Student: One residue stands out on this target: a cysteine on an exposed strand, with an aspartate near it in the patch the nanobody covers. The target is a DUF3006 domain-containing protein from the Parcubacteria group, and the sequence may be only one domain of it. Here are the starting sequences, with each chain numbered straight through from 1, not by an antibody scheme.
Target: MMYKKAVLDRFEEPYAILCFEDGQTMRIHRDDLPPGTDAGMAFAIRITREEDTEKSNQELAEALLHEIFNKNDTVS
Starting nanobody: QVQLVESGGGLVRTGGSLRLSCAASGSFSDRGIMKWYRQAPGLQREWIATIMSRGRVMYASSVEGRFTGSRENEETVYLYLNNLEPEDTAVYYCEVEVGRRFRSYWGQGTQVTVSS

Folding the sequences together gives this model.
């Protein structure tokens, strides 16, 4: 599974500021983050070519569920 | 305008310790992200640590466990360098990221030299 972990540092409206484990920093519009997001929360981020989106969305959903719940729940 | 001043560098023997400081001039309305980098002669600048605005610190794997970052206040952070090795010889820089426009400012650097 190829994704990068990030932690939300703070909001600077309309953006959230994310810090990555390699020293990179990124701005993302707060509306692009899940509802209920707050500072200190961790995220998994994967970049996928648009042409692969159908399979990547399924794979991403499975990876995120595994990461969040620390279980091998099958999304079927 | 924001100015950064690093200090605390010097000559130290292998196994020694130093505390580096980075002080940002001016008053910030919000705490910003402050980062430590280093650059050894002939090499590219290397990210060392990120001190997040709320005090969490993220480290490069090359220094994790030996270096410790901390934030004193909105304007000042430290980097404690422990168990220094000759390979840690470099100019150490801080960078601050502040404001709505995500502005980065860099200091002049402080030299750390670790002798055998």
């Amino acid at each position: 599974m190829m994704y990068k972990k990030a932690v939300l540092d703070r909001f600077e409206e309309p953006y959230a500021i994310l810090c990555f484990e390699d020293g990179q920093t990124m701005r993302i519009h707060r509306d692009d983050l899940p509802p209920g997001t707050d500072a200190g929360m961790a995220f998994a981020i994967r970049i996928t070519r648009e042409e692969d989106t159908e399979k990547s969305n399924q794979e991403l959903a499975e990876a995120l569920l595994h990461e969040i719940f620390n279980k091998n729940d099958t999304v079927s | 305008q924001v100015q950064l001043v690093e200090s605390g560098g010097g000559l130290v023997r292998t196994g020694g310790s130093l505390r580096l400081s980075c002080a940002a001039s001016g008053s910030f309305s919000d705490r910003g992200i402050m980062k430590w980098y280093r650059q050894a002669p002939g090499l590219q600048r290397e990210w060392i640590a990120t001190i997040m605005s709320r005090g969490r610190v993220m480290y490069a794997s090359s220094v994790e466990g030996r270096f410790t970052g901390s934030r004193e206040n909105e304007e000042t952070v430290y980097l404690y360098l422990n168990n220094l090795e000759p390979e840690d010889t470099a100019v150490y820089y801080c960078e601050v990221e502040v404001g709505r426009r995500f502005r980065s400012y860099w200091g002049q650097g402080t030299q750390v030299t670790v002798s055998s």
Which residues are those, and what surrounds them?

Tutor: The cysteine is the target's C19 and the aspartate its D9. Strands carry most of the site, including K5, V7, R10, E12, I17, T25 and R27, while E13, E21, D22 and A39 lie in loops. So greasy spots sit among charges of both signs. The structures here are computed, not measured, and so is every verdict on binding, which rests on how a structure prediction model scored the interface.

Student: Then take a first design with three mutations: R31Y in CDR1, S53D in CDR2 and R101E in CDR3. How does it fare?

Tutor: Predicted binding is weaker, so the parent sequence stays as it was. In the parent, the binder's S53 hydrogen-bonds to the target's D9 through both its backbone and its side chain. R31 only grazes R10, and R101 holds nothing steadily. With the mutations, the model finds no placement it trusts. S53D probably hurts by setting one negative charge against another, though the three changes were never separated.

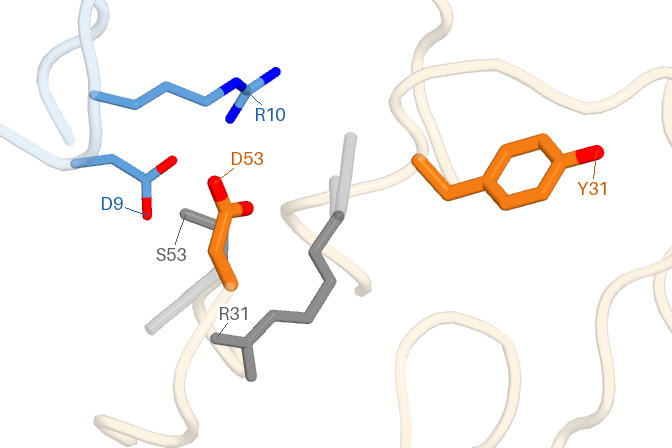
S53D and R31Y near target residues D9 and R10, laid onto the earlier design's pose, with the old side chains gray, the new ones orange and the target's residues blue. The close-ups each come from a single predicted structure, whose polar contacts are dashed; the text counts only contacts that most of the models share.

Student: What about M58L, at the end of CDR2, plus R101N in CDR3?

Tutor: Predicted binding is stronger, and both mutations join the parent sequence. Yet M58 touched the target's C19, F20 and E21, while L58 keeps only C19. Position 101 has no steady partner before or after. These contacts don't explain the gain, and nothing tells us which mutation earned it.

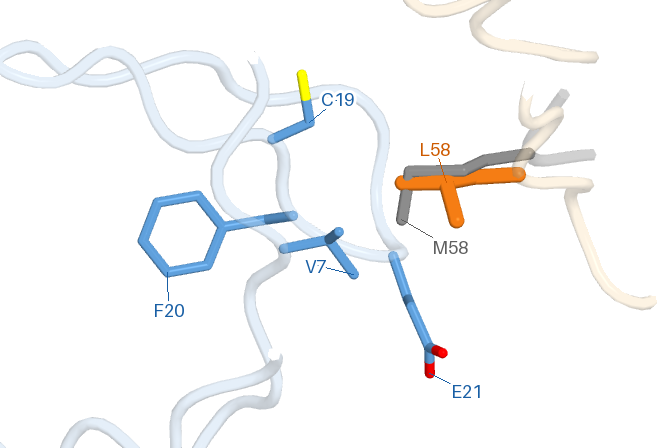
M58L beside target residues V7, C19, F20 and E21.

Student: Next, I33A in CDR1 and R54L in CDR2. Both new side chains are small or greasy.

Tutor: This design's predicted binding is weaker, so neither is kept. I33 packs against the target's D9 and C19. A33 loses that packing, but its backbone hydrogen-bonds to D9. At 54, leucine rests on A39 just as arginine did. The likelier cost is the greasy surface lost at 33, since alanine is much smaller than isoleucine.

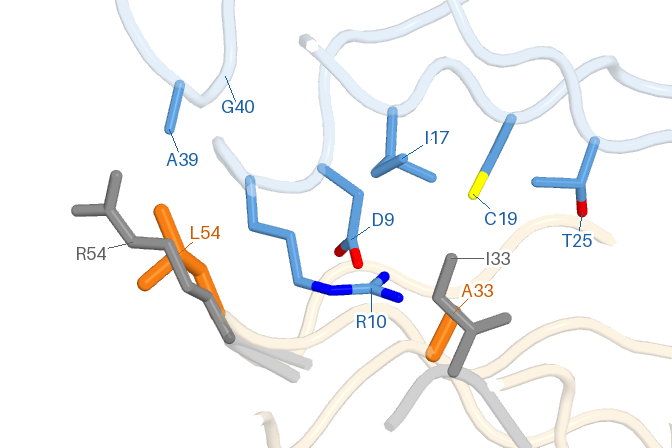
I33A and R54L, with target residues D9, R10, I17, C19, T25, A39 and G40.

Student: Suppose position 33 becomes threonine instead: I33T, with T50I in CDR2 and E97D in CDR3.

Tutor: Now predicted binding is much weaker, and the parent sequence is unchanged. I33 packs on D9 and C19, T50 lightly touches C19 and G23, and E97 lightly touches T25. None of this survives in a placement the model trusts. Threonine is more polar than isoleucine, which may suit the spot beside C19 poorly, but any of the three could be responsible.

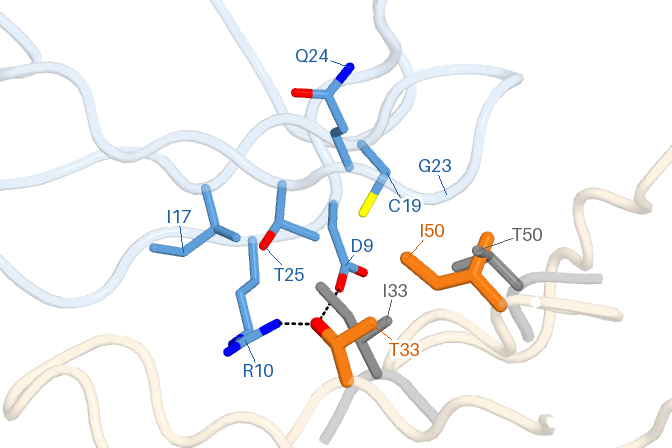
I33T and T50I, with target residues D9, R10, I17, C19, G23, Q24 and T25.

Student: D30S in CDR1 would remove a negative charge. How does it do together with T50N and G99V, the last of these in CDR3?

Tutor: Again, predicted binding is much weaker, and all three are dropped. D30 does sit near the target's E12, a like charge, so serine might have been expected to help. But T50 has its light contact with C19 and G23, and G99's backbone hydrogen-bonds to R27. The model loses its grip on the whole arrangement. One possible reason is that valine adds bulk where glycine has no side chain at all.

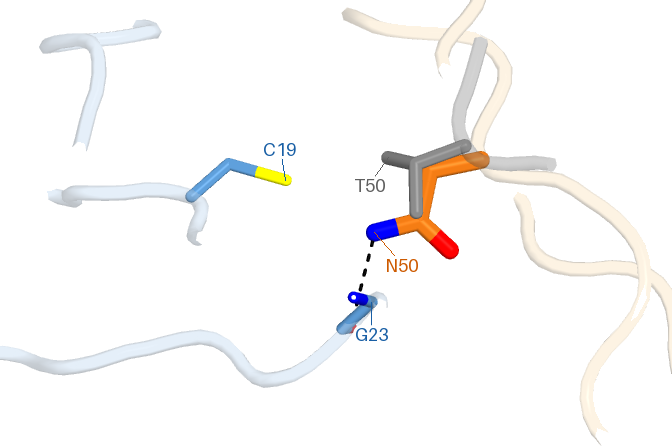
T50N beside target residues C19 and G23.

Student: Let's return to I33A, this time with M52L in CDR2.

Tutor: Predicted binding is weaker, and the parent sequence stands. L52 still reaches V7, D9 and C19, as M52 did. A33 again swaps its packing for a backbone hydrogen bond to D9. E97 even gains a hydrogen bond to T25, but that isn't enough. The lost packing at 33 is again a reasonable suspect.

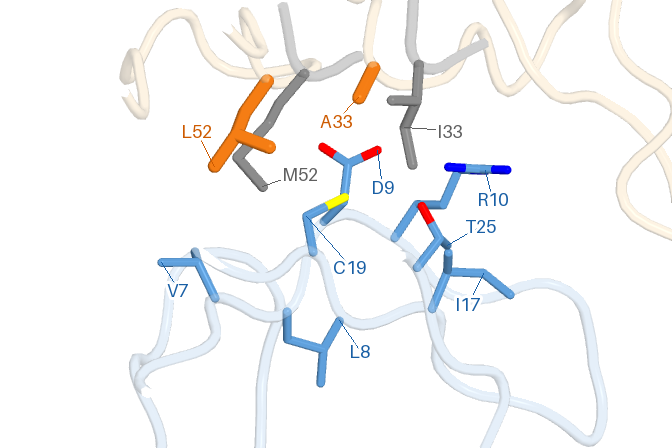
M52L and I33A, with target residues V7, L8, D9, R10, I17, C19 and T25.

Student: And M52L with R54N?

Tutor: That design also has weaker predicted binding, so the parent sequence carries on. L52 keeps the methionine's three partners, while N54 loses the contact R54 made with A39. Asparagine is shorter and more polar than arginine's long carbon chain, which may be why it leaves that alanine uncovered.

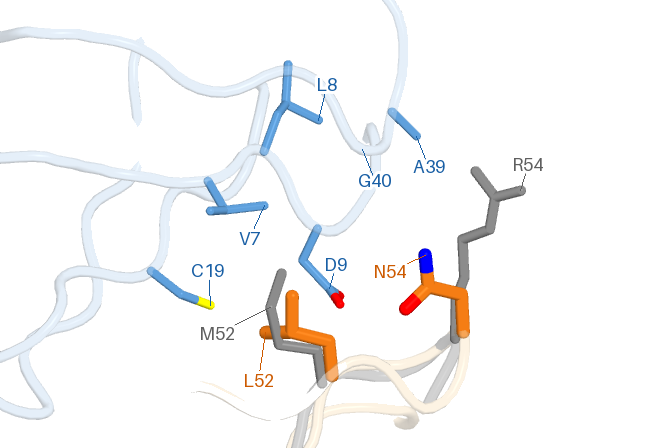
M52L and R54N, with target residues V7, L8, D9, C19, A39 and G40.

Student: Keep M52L, but pair it with F102G in CDR3.

Tutor: Predicted binding is much weaker, and neither mutation is carried forward. F102 packs on the target's R27, and glycine has no side chain to do that. The model no longer settles on a reliable placement, so even position 52's contacts can't be read. Because M52L did less damage in its other pairings, F102G is the likelier cause, though it was not tested alone.

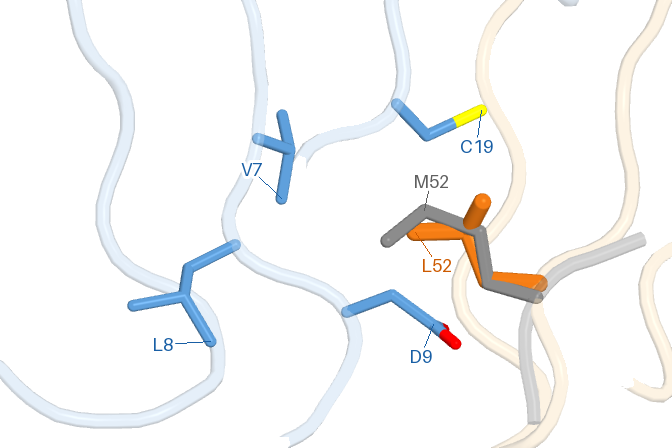
M52L, with target residues V7, L8, D9 and C19.

Student: How about a gentler change at 33, I33V, along with R100P in CDR3?

Tutor: Predicted binding is weaker here too, and the parent sequence holds. V33 still packs on D9 and C19, so the visible difference is at 100. There arginine brushes Y15 and R27, and proline has no steady contact. Proline has neither arginine's length nor its charge, which could account for the drop.

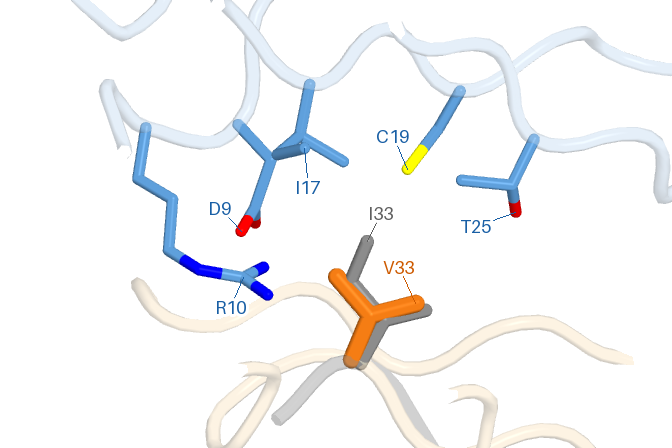
I33V, with target residues D9, R10, I17, C19 and T25.

Student: Would a ring suit position 52? I mean M52H, together with G99Q.

Tutor: This one has much weaker predicted binding, so both are set aside. M52 lies against V7, D9 and C19, and G99's backbone hydrogen-bonds to R27. After the mutations the model has no dependable placement. Histidine is more polar than methionine and may fit poorly beside V7 and C19, but G99Q could equally be to blame.

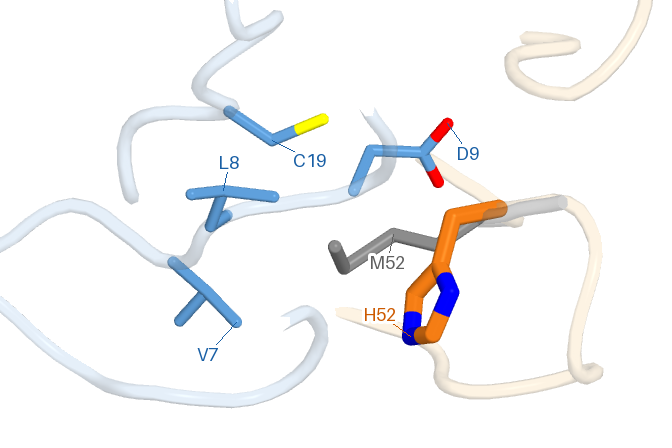
M52H, laid onto the earlier design's pose, with target residues V7, L8, D9 and C19.

Student: Consider S53G with L58F, both in CDR2.

Tutor: Predicted binding is much weaker, and the parent sequence is kept. S53 is the residue with two hydrogen bonds to D9, and L58 packs on C19. Glycine has no hydroxyl, so at least the side-chain bond to D9 must go. That is a plausible cause, but this design alone can't clear the bulkier phenylalanine.

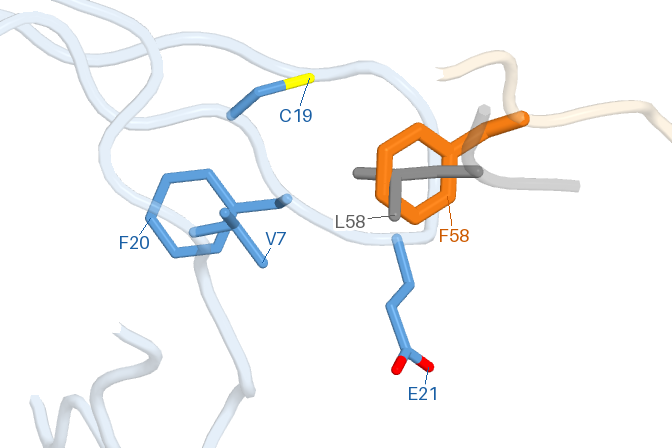
L58F, with target residues V7, C19, F20 and E21.

Student: I33A once more, now with F102L in CDR3.

Tutor: This time predicted binding is stronger, and both mutations enter the parent sequence. A33 makes the same backbone hydrogen bond to D9 as before. F102 packed on R27 alone, while L102 packs on I17, T25 and R27. Nearby, E97 gains hydrogen bonds to R10, through its backbone, and to T25, and N101 gains one to R27. The broader CDR3 contact may make up for the packing lost at 33, but the two mutations were only scored together.

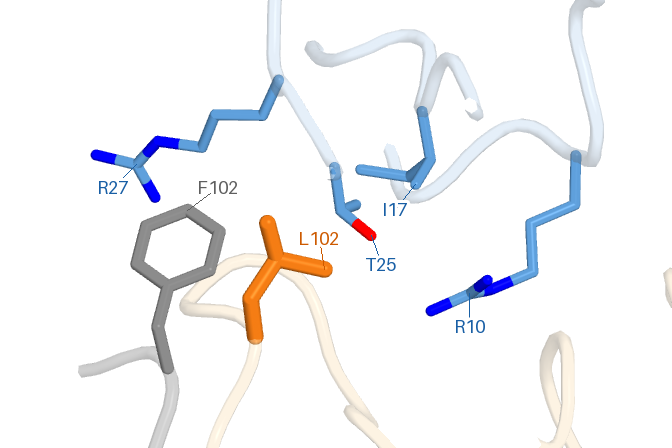
F102L, with target residues R10, I17, T25 and R27.

Student: With alanine now at 33, what do A33P and R54S do?

Tutor: Predicted binding is much weaker, so A33 and R54 remain. P33 packs on D9 and C19 but loses the backbone hydrogen bond to D9. S54 gives up A39 and merely skims D9. R31 picks up a backbone hydrogen bond to R10, while E97 loses its own. Proline's ring leaves its backbone less able to hydrogen-bond, a likely part of the loss.

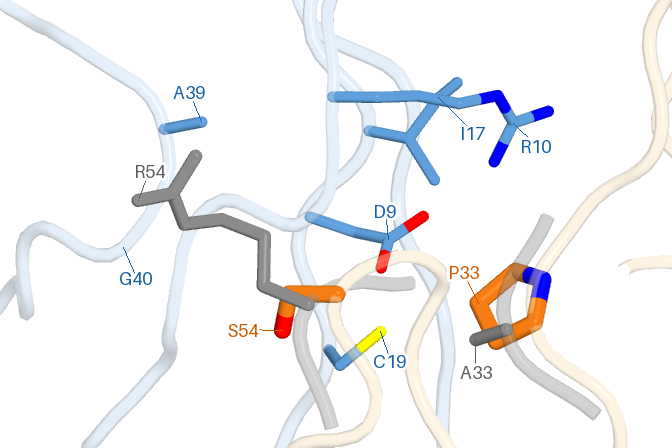
A33P and R54S, with target residues D9, R10, I17, C19, A39 and G40.

Student: L58F again, now with G32P in CDR1 and N101H in CDR3?

Tutor: Predicted binding is about the same, so the parent sequence is not replaced. P32 touches D9 and R10 as lightly as G32 did, and H101 keeps N101's hydrogen bond to R27. F58 spreads from C19 and E21 onto V7 and F20 as well, yet the extra contact brings no predicted benefit. Since L58F is tolerated here, S53G looks the likelier culprit in their earlier pairing, although the background has changed since.

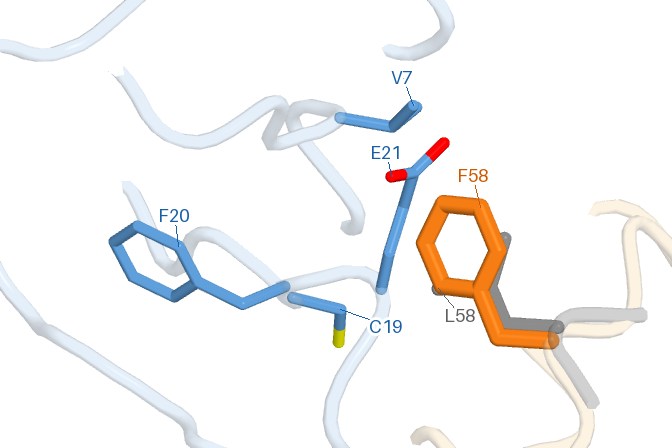
L58F, with target residues V7, C19, F20 and E21.

Student: Now three CDR2 mutations at once: M52L, R54L and R56E.

Tutor: Predicted binding is stronger, and all three are carried forward. L52 keeps V7, D9 and C19, and L54 keeps A39. The clear change is at 56: R56 packed on V7 but sat near K5, a like charge, whereas E56 forms a salt bridge with K5. Swapping repulsion for attraction is a sensible explanation, but R56E was not tested without the other two.

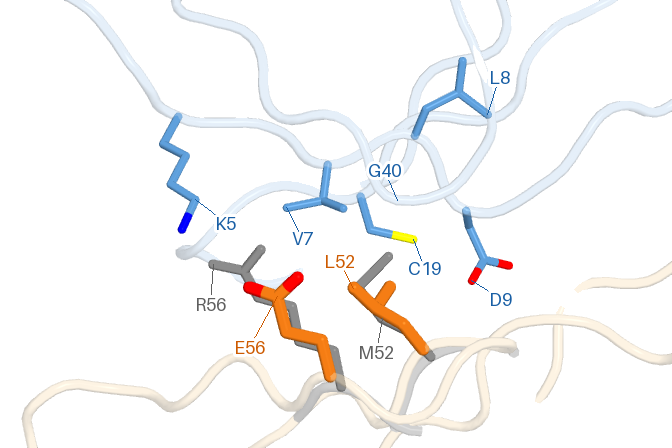
M52L and R56E, with target residues K5, V7, L8, D9, C19 and G40.

Student: And L58V with G99I?

Tutor: Predicted binding is much weaker, and the parent sequence stays put. L58 packs on C19, while G99 lightly touches R10 and E12. Neither contact can be traced in a placement the model trusts. As with the other replacements at 99, added bulk is a fair suspicion, not a proven cause.

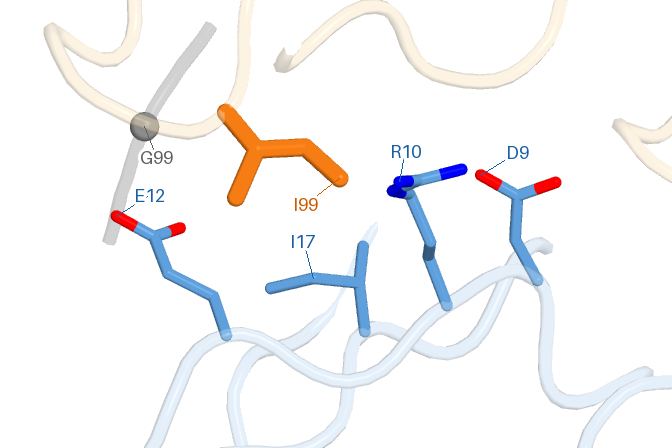
G99I, with target residues D9, R10, E12 and I17.

Student: So which design ends up best?

Tutor: The one carrying I33A, M52L, R54L, R56E, M58L, R101N and F102L. Its predicted binding is much stronger than the starting design's, though the model is only moderately confident in the interface.
Best design: QVQLVESGGGLVRTGGSLRLSCAASGSFSDRGAMKWYRQAPGLQREWIATILSLGEVLYASSVEGRFTGSRENEETVYLYLNNLEPEDTAVYYCEVEVGRNLRSYWGQGTQVTVSS

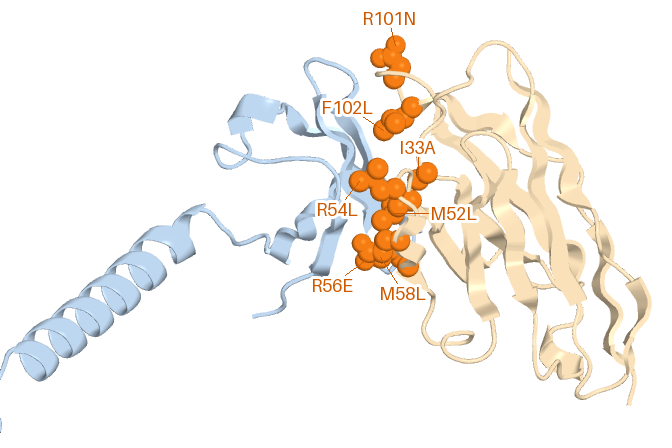
The whole final complex, with the target pale blue, the binder pale orange and the side chains that differ from the start as orange spheres.

Student: What does this target want from a binder, then?

Tutor: The predictions favor a small polar residue facing D9. S53 bonds to it twice, and both designs that replaced S53 lost ground. Around V7 and C19 they favor greasy side chains: leucine works at 52 and 58, while the histidine tried at 52 came with a large loss. Alanine at 33 is accepted alongside L102, whose packing reaches I17 and T25. At 54, leucine covers A39, but its record is mixed; asparagine and serine lose that contact.

Charge matters at the edges. An acid at 56 suits K5, and E97 and N101 offer hydrogen bonds to T25 and R27. R100 reaches E12, Y15 and the backbone of E13 in the final model, so a long, positive side chain seems worth keeping there. K35, bonded to G23 and T25, and W47, packed on E21, D22 and G23, were never varied, so their importance is only inferred.

As for what to avoid, leave G99 as glycine: valine, glutamine and isoleucine each came with a large predicted loss, though never alone. Be wary of changing T50 for the same reason, and of proline at 33 or 100. Most of these mutations were scored in groups, so treat the lessons as strong hints, not proof.